The target, a bacterial DUF7716 domain-containing protein: MKTVKGFDGLLVEAKNKTLPNVGWLYVDKDFDLDSKMDILNKNYYLAETNDESFDMQENDELRTFLESPTFCDIVDNKLEHHPNSTKDELLDAVVYYLEEDDFLD

The starting design, an 88-residue minibinder: MKLYVFPDRDIVVIVIEADAEDLARVREMSDEELRELVAELLREQLGIPIDPEDLRGAEVRRGKPYRGKLRIRIYTDAEKFRRYLRLQ

In silico complex, binder last:
């Protein structure tokens, strides 16, 4: 299981194309999907094997955040429209997607 | 056109990504027509024999076009999918 620290860590992984093209990004069960503070500062978890993916799907201490490829697409879409987007602008795009199931340009 | 499946406990998130060739057709489909398309794609692309009736009542969320593609998300009960997803 891989742990990614905060939104900065996720952005590094997305920009380096080291996030998997399948499966979920997981967070702790008490993670508040409506909280920018949680999105910025709390940890994200990734399965590294099929066995871990199976175990994480059934782990009651975890909940899903976003599909890994969806997170990458949100970031890529925002940067395609606004290449100089700040971390806060990328965060807004992620929050928008969580609320609307759609991309913010 | 591609279909992706993301299991999450009691639900399954199904994502259809329609490219520019299919965009106009898919945009005009009703939710029921989309459920039928999903059942077809599940069978054809993943070998998962889910009937359109098993997708009745699934929540359909439609996005705006992105890079000339349209994403549609379908949220449905995981029960019918469990044996196929666990078998991989």
């Amino acid at each position: 299981m891989k742990t990614v620290k905060g939104f900065d860590g996720l952005l590094v992984e997305a920009k380096n194309k080291t996030l998997p093209n399948v499966g979920w990004l997981y967070v702790d069960k008490d993670f508040d999907l409506d909280s920018k503070m949680d999105i910025l500062n709390k940890n994200y978890y990734l399965a590294e094997t099929n066995d871990e993916s199976f175990d994480m799907q059934e782990n009651d201490e975890l909940r899903t955040f976003l599909e890994s490829p969806t997170f990458c697409d949100i970031v890529d879409n925002k940067l395609e429209h606004h290449p100089n987007s700040t971390k806060d602008e990328l965060l807004d795009a992620v929050v928008y997607y969580l609320e609307e199931d759609d991309f913010l340009d | 056109m591609k279909l992706y499946v993301f299991p999450d406990r009691d639900i399954v998130v199904i994502v259809i990504e329609a490219d520019a060739e299919d965009l106009a057709r898919v945009r005009e489909m009703s939710d029921e027509e989309l459920r039928e398309l999903v059942a077809e794609l599940l069978r054809e692309q993943l070998g998962i024999p889910i009937d359109p009736e098993d997708l009745r009542g699934a929540e359909v969320r439609r996005g705006k076009p992105y890079r000339g593609k349209l994403r549609i998300r379908i949220y449905t009960d995981a029960e019918k999918f469990r044996r196929y997803l666990r078998l991989q």

The site combines a small nonpolar patch, around target W24 and P69, with an acidic surface that includes E67, D73, E80 and D101. At the start, binder F6 and V13 lie against the patch, while arginines and a lysine pair with target acids. All structures and binding outcomes here are computed, and none has been measured.

Each step makes one swap in the template, meaning the best design so far. Swaps always name binder residues.

## Step 1: D10R

If D10R is tested, it should come out far ahead of the starting design, so it becomes the template. Neither side chain at this loop position touches the target steadily. Trading negative charge for positive may suit the acidic target from a distance. Elsewhere, binder F6 gains packing against target V22, and binder V13 against target E67.

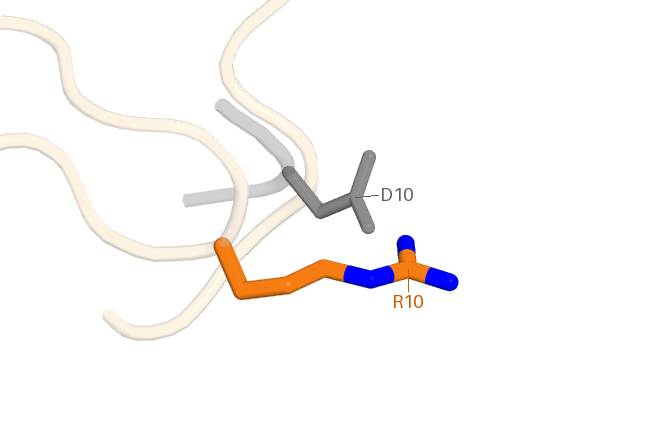
D10R, with the old side chain gray and the new one orange; target residues, blue in close-ups, are too distant to appear here. Only one of the repeated predictions is pictured each time, with dashes for its possible hydrogen bonds; some don't hold up in repeat predictions, and the text doesn't count them.

## Step 2: L85F

Compared with the template, L85F produces looser predicted binding and is dropped. Leucine and phenylalanine both only graze target F54 from helix 3. The bulkier ring may disturb its neighbours, since binder R82 leaves target Q57 and binder R86 loses its salt bridge to target D55.

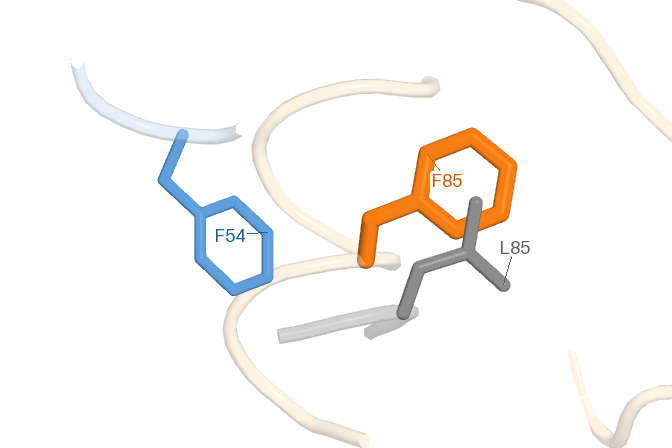
L85F beside target F54.

## Step 3: R73H

Summed up briefly, the prediction for R73H is much worse, and the template stands. On strand 4, the arginine forms salt bridges with target E67 and D101. Histidine is shorter and mostly uncharged, which plausibly costs those pairings, but the variant cannot be placed reliably enough to read its contacts.

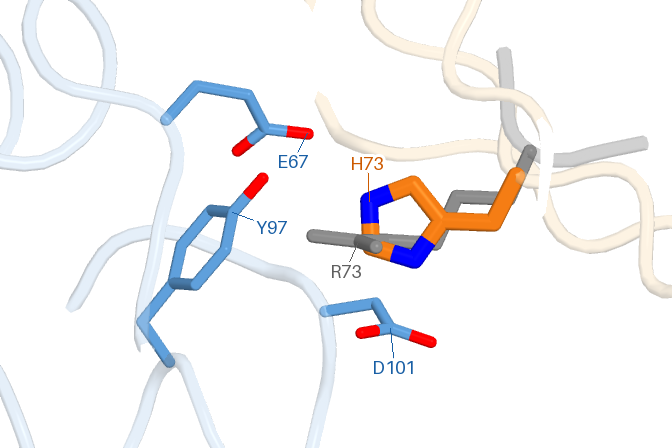
R73H with target E67, Y97 and D101.

## Step 4: R73Y

Taken on its own, R73Y appears to strongly disfavor binding in the model and is set aside. Again, no dependable binding arrangement emerges. Tyrosine reaches farther than histidine but offers target E67 and D101 no positive charge, suggesting that size cannot replace it.

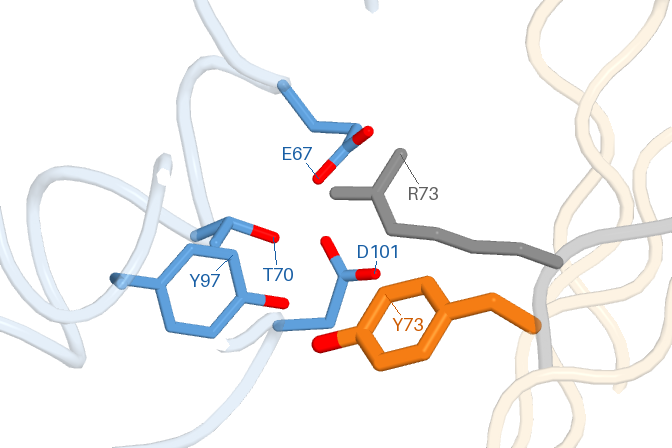
R73Y laid onto the earlier design's pose, with target E67, T70, Y97 and D101.

## Step 5: R73K

With R73K, the binder is predicted to bind more strongly than the template, and the swap is kept. Lysine holds the salt bridge to target D101 and packs against it, although the bridge to target E67 goes. Together, the swaps here suggest a need for positive charge on a flexible chain. The contacts do not settle why lysine beats arginine.

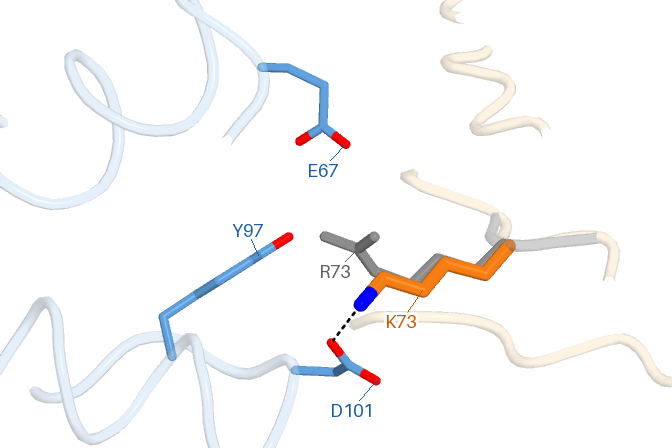
R73K with target E67, Y97 and D101.

## Step 6: F6W

F6W is expected to come out far behind the template, which keeps its phenylalanine. From strand 1, that ring rests against target V22, G23, W24, E67 and P69. Tryptophan loses V22 and G23 while keeping the rest, so the larger ring probably fits this patch less snugly.

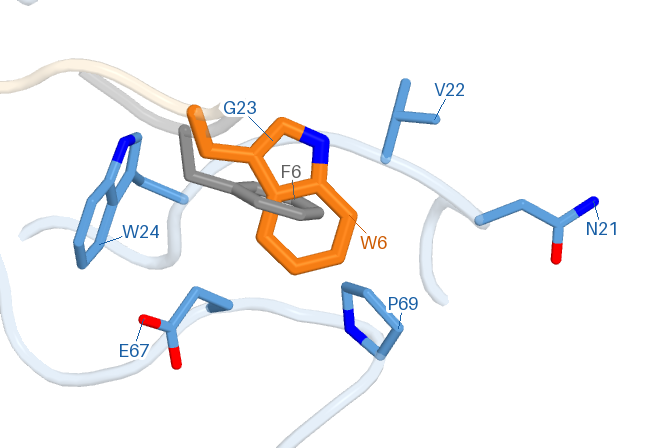
F6W among target V22, G23, W24, E67 and P69.

## Step 7: P7V

Set against the template, P7V gives looser modelled binding and is not kept. Both residues make a backbone hydrogen bond from strand 1 to target W24. Despite new polar contacts elsewhere, binder V13 leaves target W24 and binder R82 leaves target Q57. Proline's rigid backbone may help position the surrounding interface.

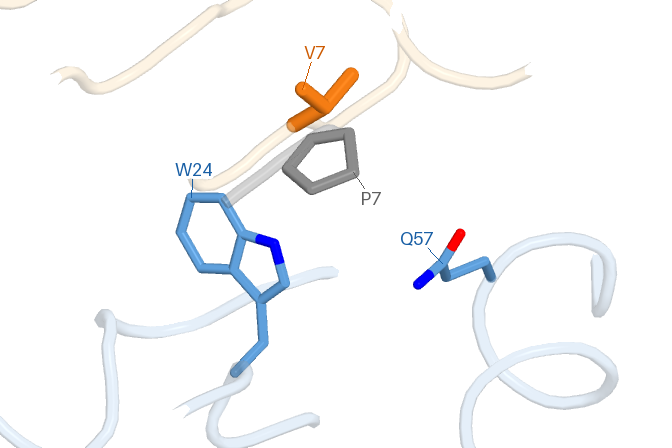
P7V near target W24 and Q57.

## Step 8: R71H

In short, the computed verdict on R71H is much worse, so arginine stays. From strand 4, it hydrogen-bonds to target T70 and forms a salt bridge with target D73, packing against both. Histidine hydrogen-bonds to target T70 and Y97 but makes no salt bridge. Neutral hydrogen bonds seem a poor substitute for charge here.

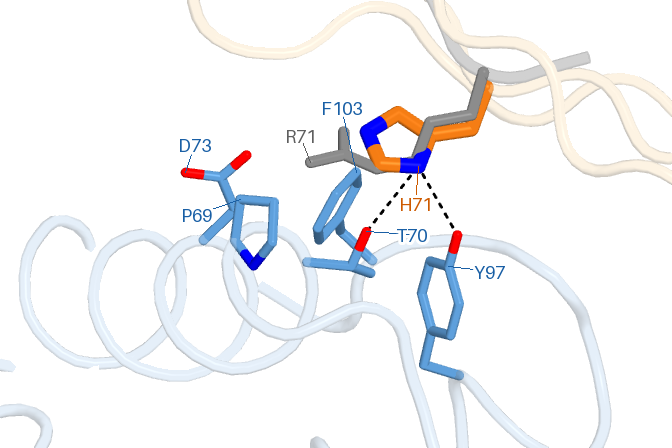
R71H with target T70, D73 and Y97.

## Step 9: R67S

By itself, R67S is predicted to disfavor binding heavily and is discarded. This loop arginine pairs with target D76 and E80, whereas serine manages only a hydrogen bond to E80. Lost reach and charge are the likely causes. Binder E17 also ends up near target D73, bringing like charges together.

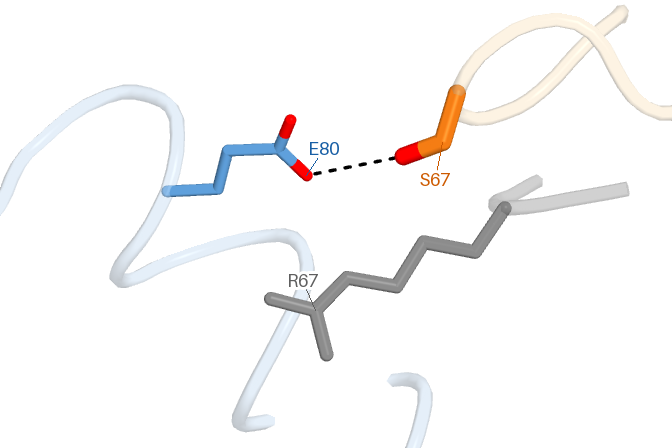
R67S beside target E80, with the old binder laid onto the new pose.

## Step 10: V13Y

The V13Y binder is computed to bind far more weakly than the template, so valine remains. On strand 2, it sits against target W24 and E67, while tyrosine keeps only W24. Binder R67 also loses its bridge to target D76. A large polar ring may crowd a space suited to a compact side chain.

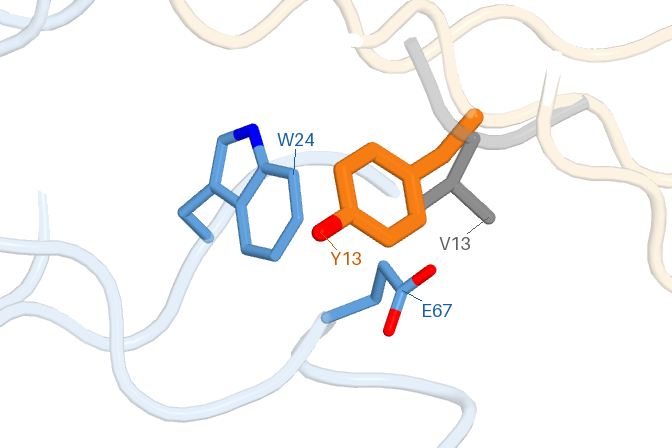
V13Y with target W24 and E67.

## Step 11: R82A

If R82A is tested, it should fall far behind the template, and it is not adopted. The helix 3 arginine lies against target Q57 and pairs with target E58, while alanine makes no lasting contact. Binder R86 also lets go of target F54 and D55, suggesting that binder R82 helps seat this helix.

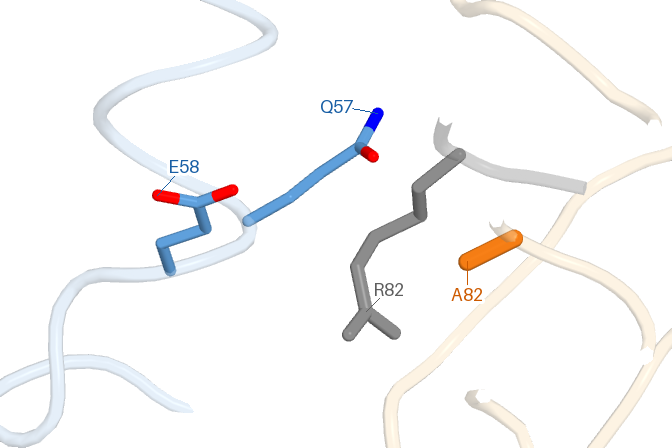
R82A near target Q57 and E58.

## Step 12: R71K

Compared with the template, R71K produces about equivalent predicted binding, and arginine is retained. Lysine trades target T70 and D73 for salt bridges to target E67 and D101 and a hydrogen bond to target Y97. Read alongside R71H, this suggests that the position needs a positive charge but can change acidic partners.

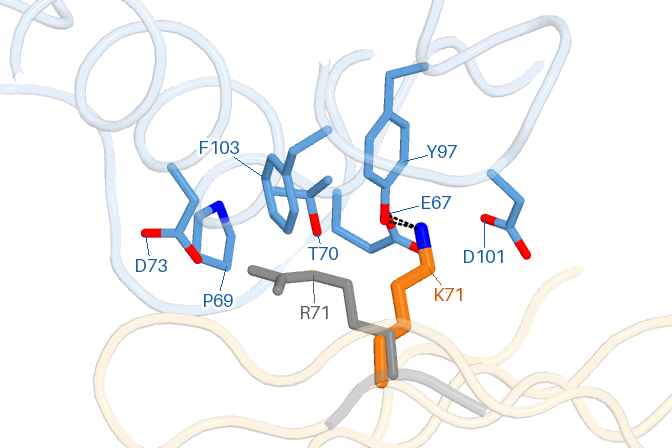
R71K among target E67, T70, D73, Y97 and D101.

## Step 13: R67A

Put briefly, R67A is predicted to be much worse, leaving the template unchanged. The salt bridges to target D76 and E80 vanish, and alanine has no stable contact to offer. Binder D8 also loses its hold on target W24 and T64. As with serine, the loop appears to miss a long, positive side chain.

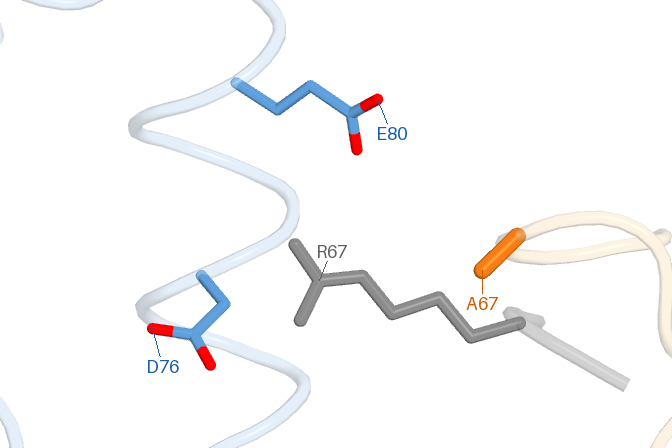
R67A with target D76 and E80.

## Step 14: R9K

On its own, R9K appears to favor binding in the model, and it joins the template. Lysine keeps this loop's salt bridge to target D60 but drops arginine's hydrogen bonds to the backbone of target Q57 and N59. Those local contacts do not explain the gain. Binder R71 meanwhile moves from target T70 and D73 to target E67, Y97 and D101, which may contribute.

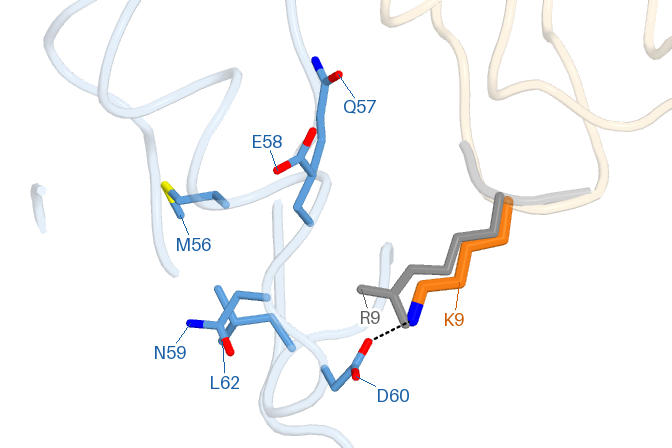
R9K beside target Q57, N59, D60 and L62.

## Step 15: R61H

With R61H, the binder is expected to bind more weakly than the template, so the swap is dropped. Histidine on strand 3 touches target D101 but lacks arginine's salt bridge to it. Binder R71 loses its bridge to the same acid, so poorer charge pairing is a likely cause.

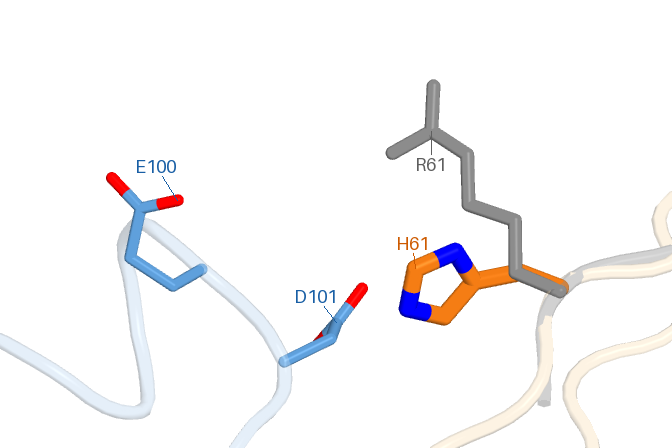
R61H with target E100 and D101.

## Step 16: G63Q

G63Q is predicted to come out behind the template and is not carried forward. The loop glycine only brushes target D101, whereas glutamine hydrogen-bonds to target Y97 and D101 and packs against target Y97 and D102. However, binder K9 loses its bridge to target D60, and binder Y66 its hydrogen bonds to target N77 and E80. Those losses may outweigh the local gains.

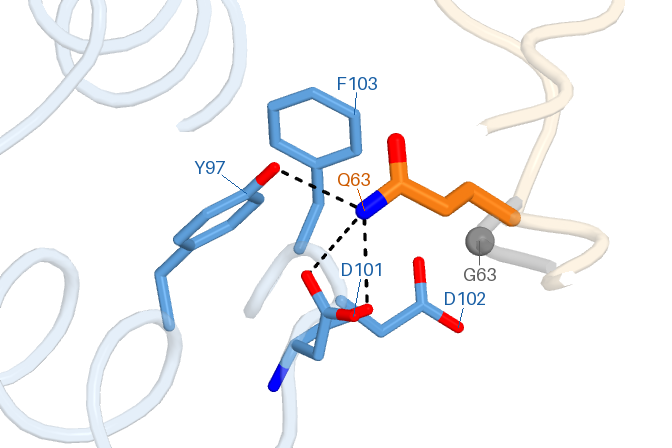
G63Q with target Y97, D101, D102 and F103.

## The resulting design

The best design is D10R+R73K+R9K, with a confidently modelled interface and far better predicted binding than the start.

Its sequence: MKLYVFPDKRIVVIVIEADAEDLARVREMSDEELRELVAELLREQLGIPIDPEDLRGAEVRRGKPYRGKLRIKIYTDAEKFRRYLRLQ

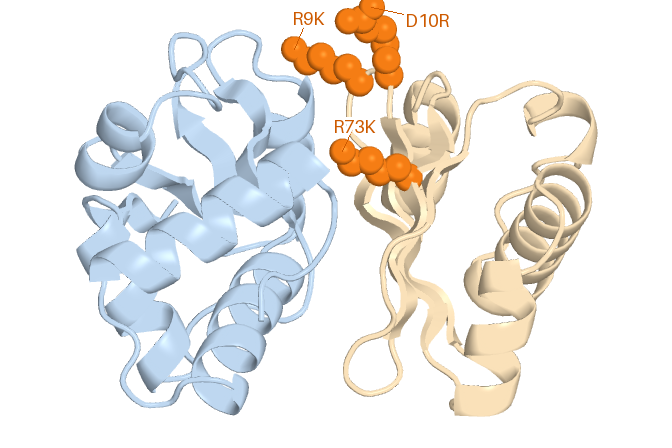
The whole final complex, with the target pale blue, the binder pale orange and the side chains changed by D10R+R73K+R9K as orange spheres.

The predictions favor a closely fitted nonpolar patch supported by long, positive side chains. Around target W24, that means keeping binder F6, P7 and V13, and avoiding tryptophan at 6 or tyrosine at 13.

Facing target D101, they favor arginine at binder position 61, arginine or lysine at 71, and lysine at 73. Farther out, they favor binder R67 toward target E80, binder R82 against target Q57, and binder K9 toward target D60. Arginine also beats aspartate at binder position 10, even without direct contact.

They argue against replacing the binder's charges at 61, 67, 71, 73 or 82 with small or aromatic residues, even ones that can hydrogen-bond. Extra bulk at binder positions 63 and 85 is also disfavored in the swaps tried, so any new contact should be weighed against what the rest of the interface gives up.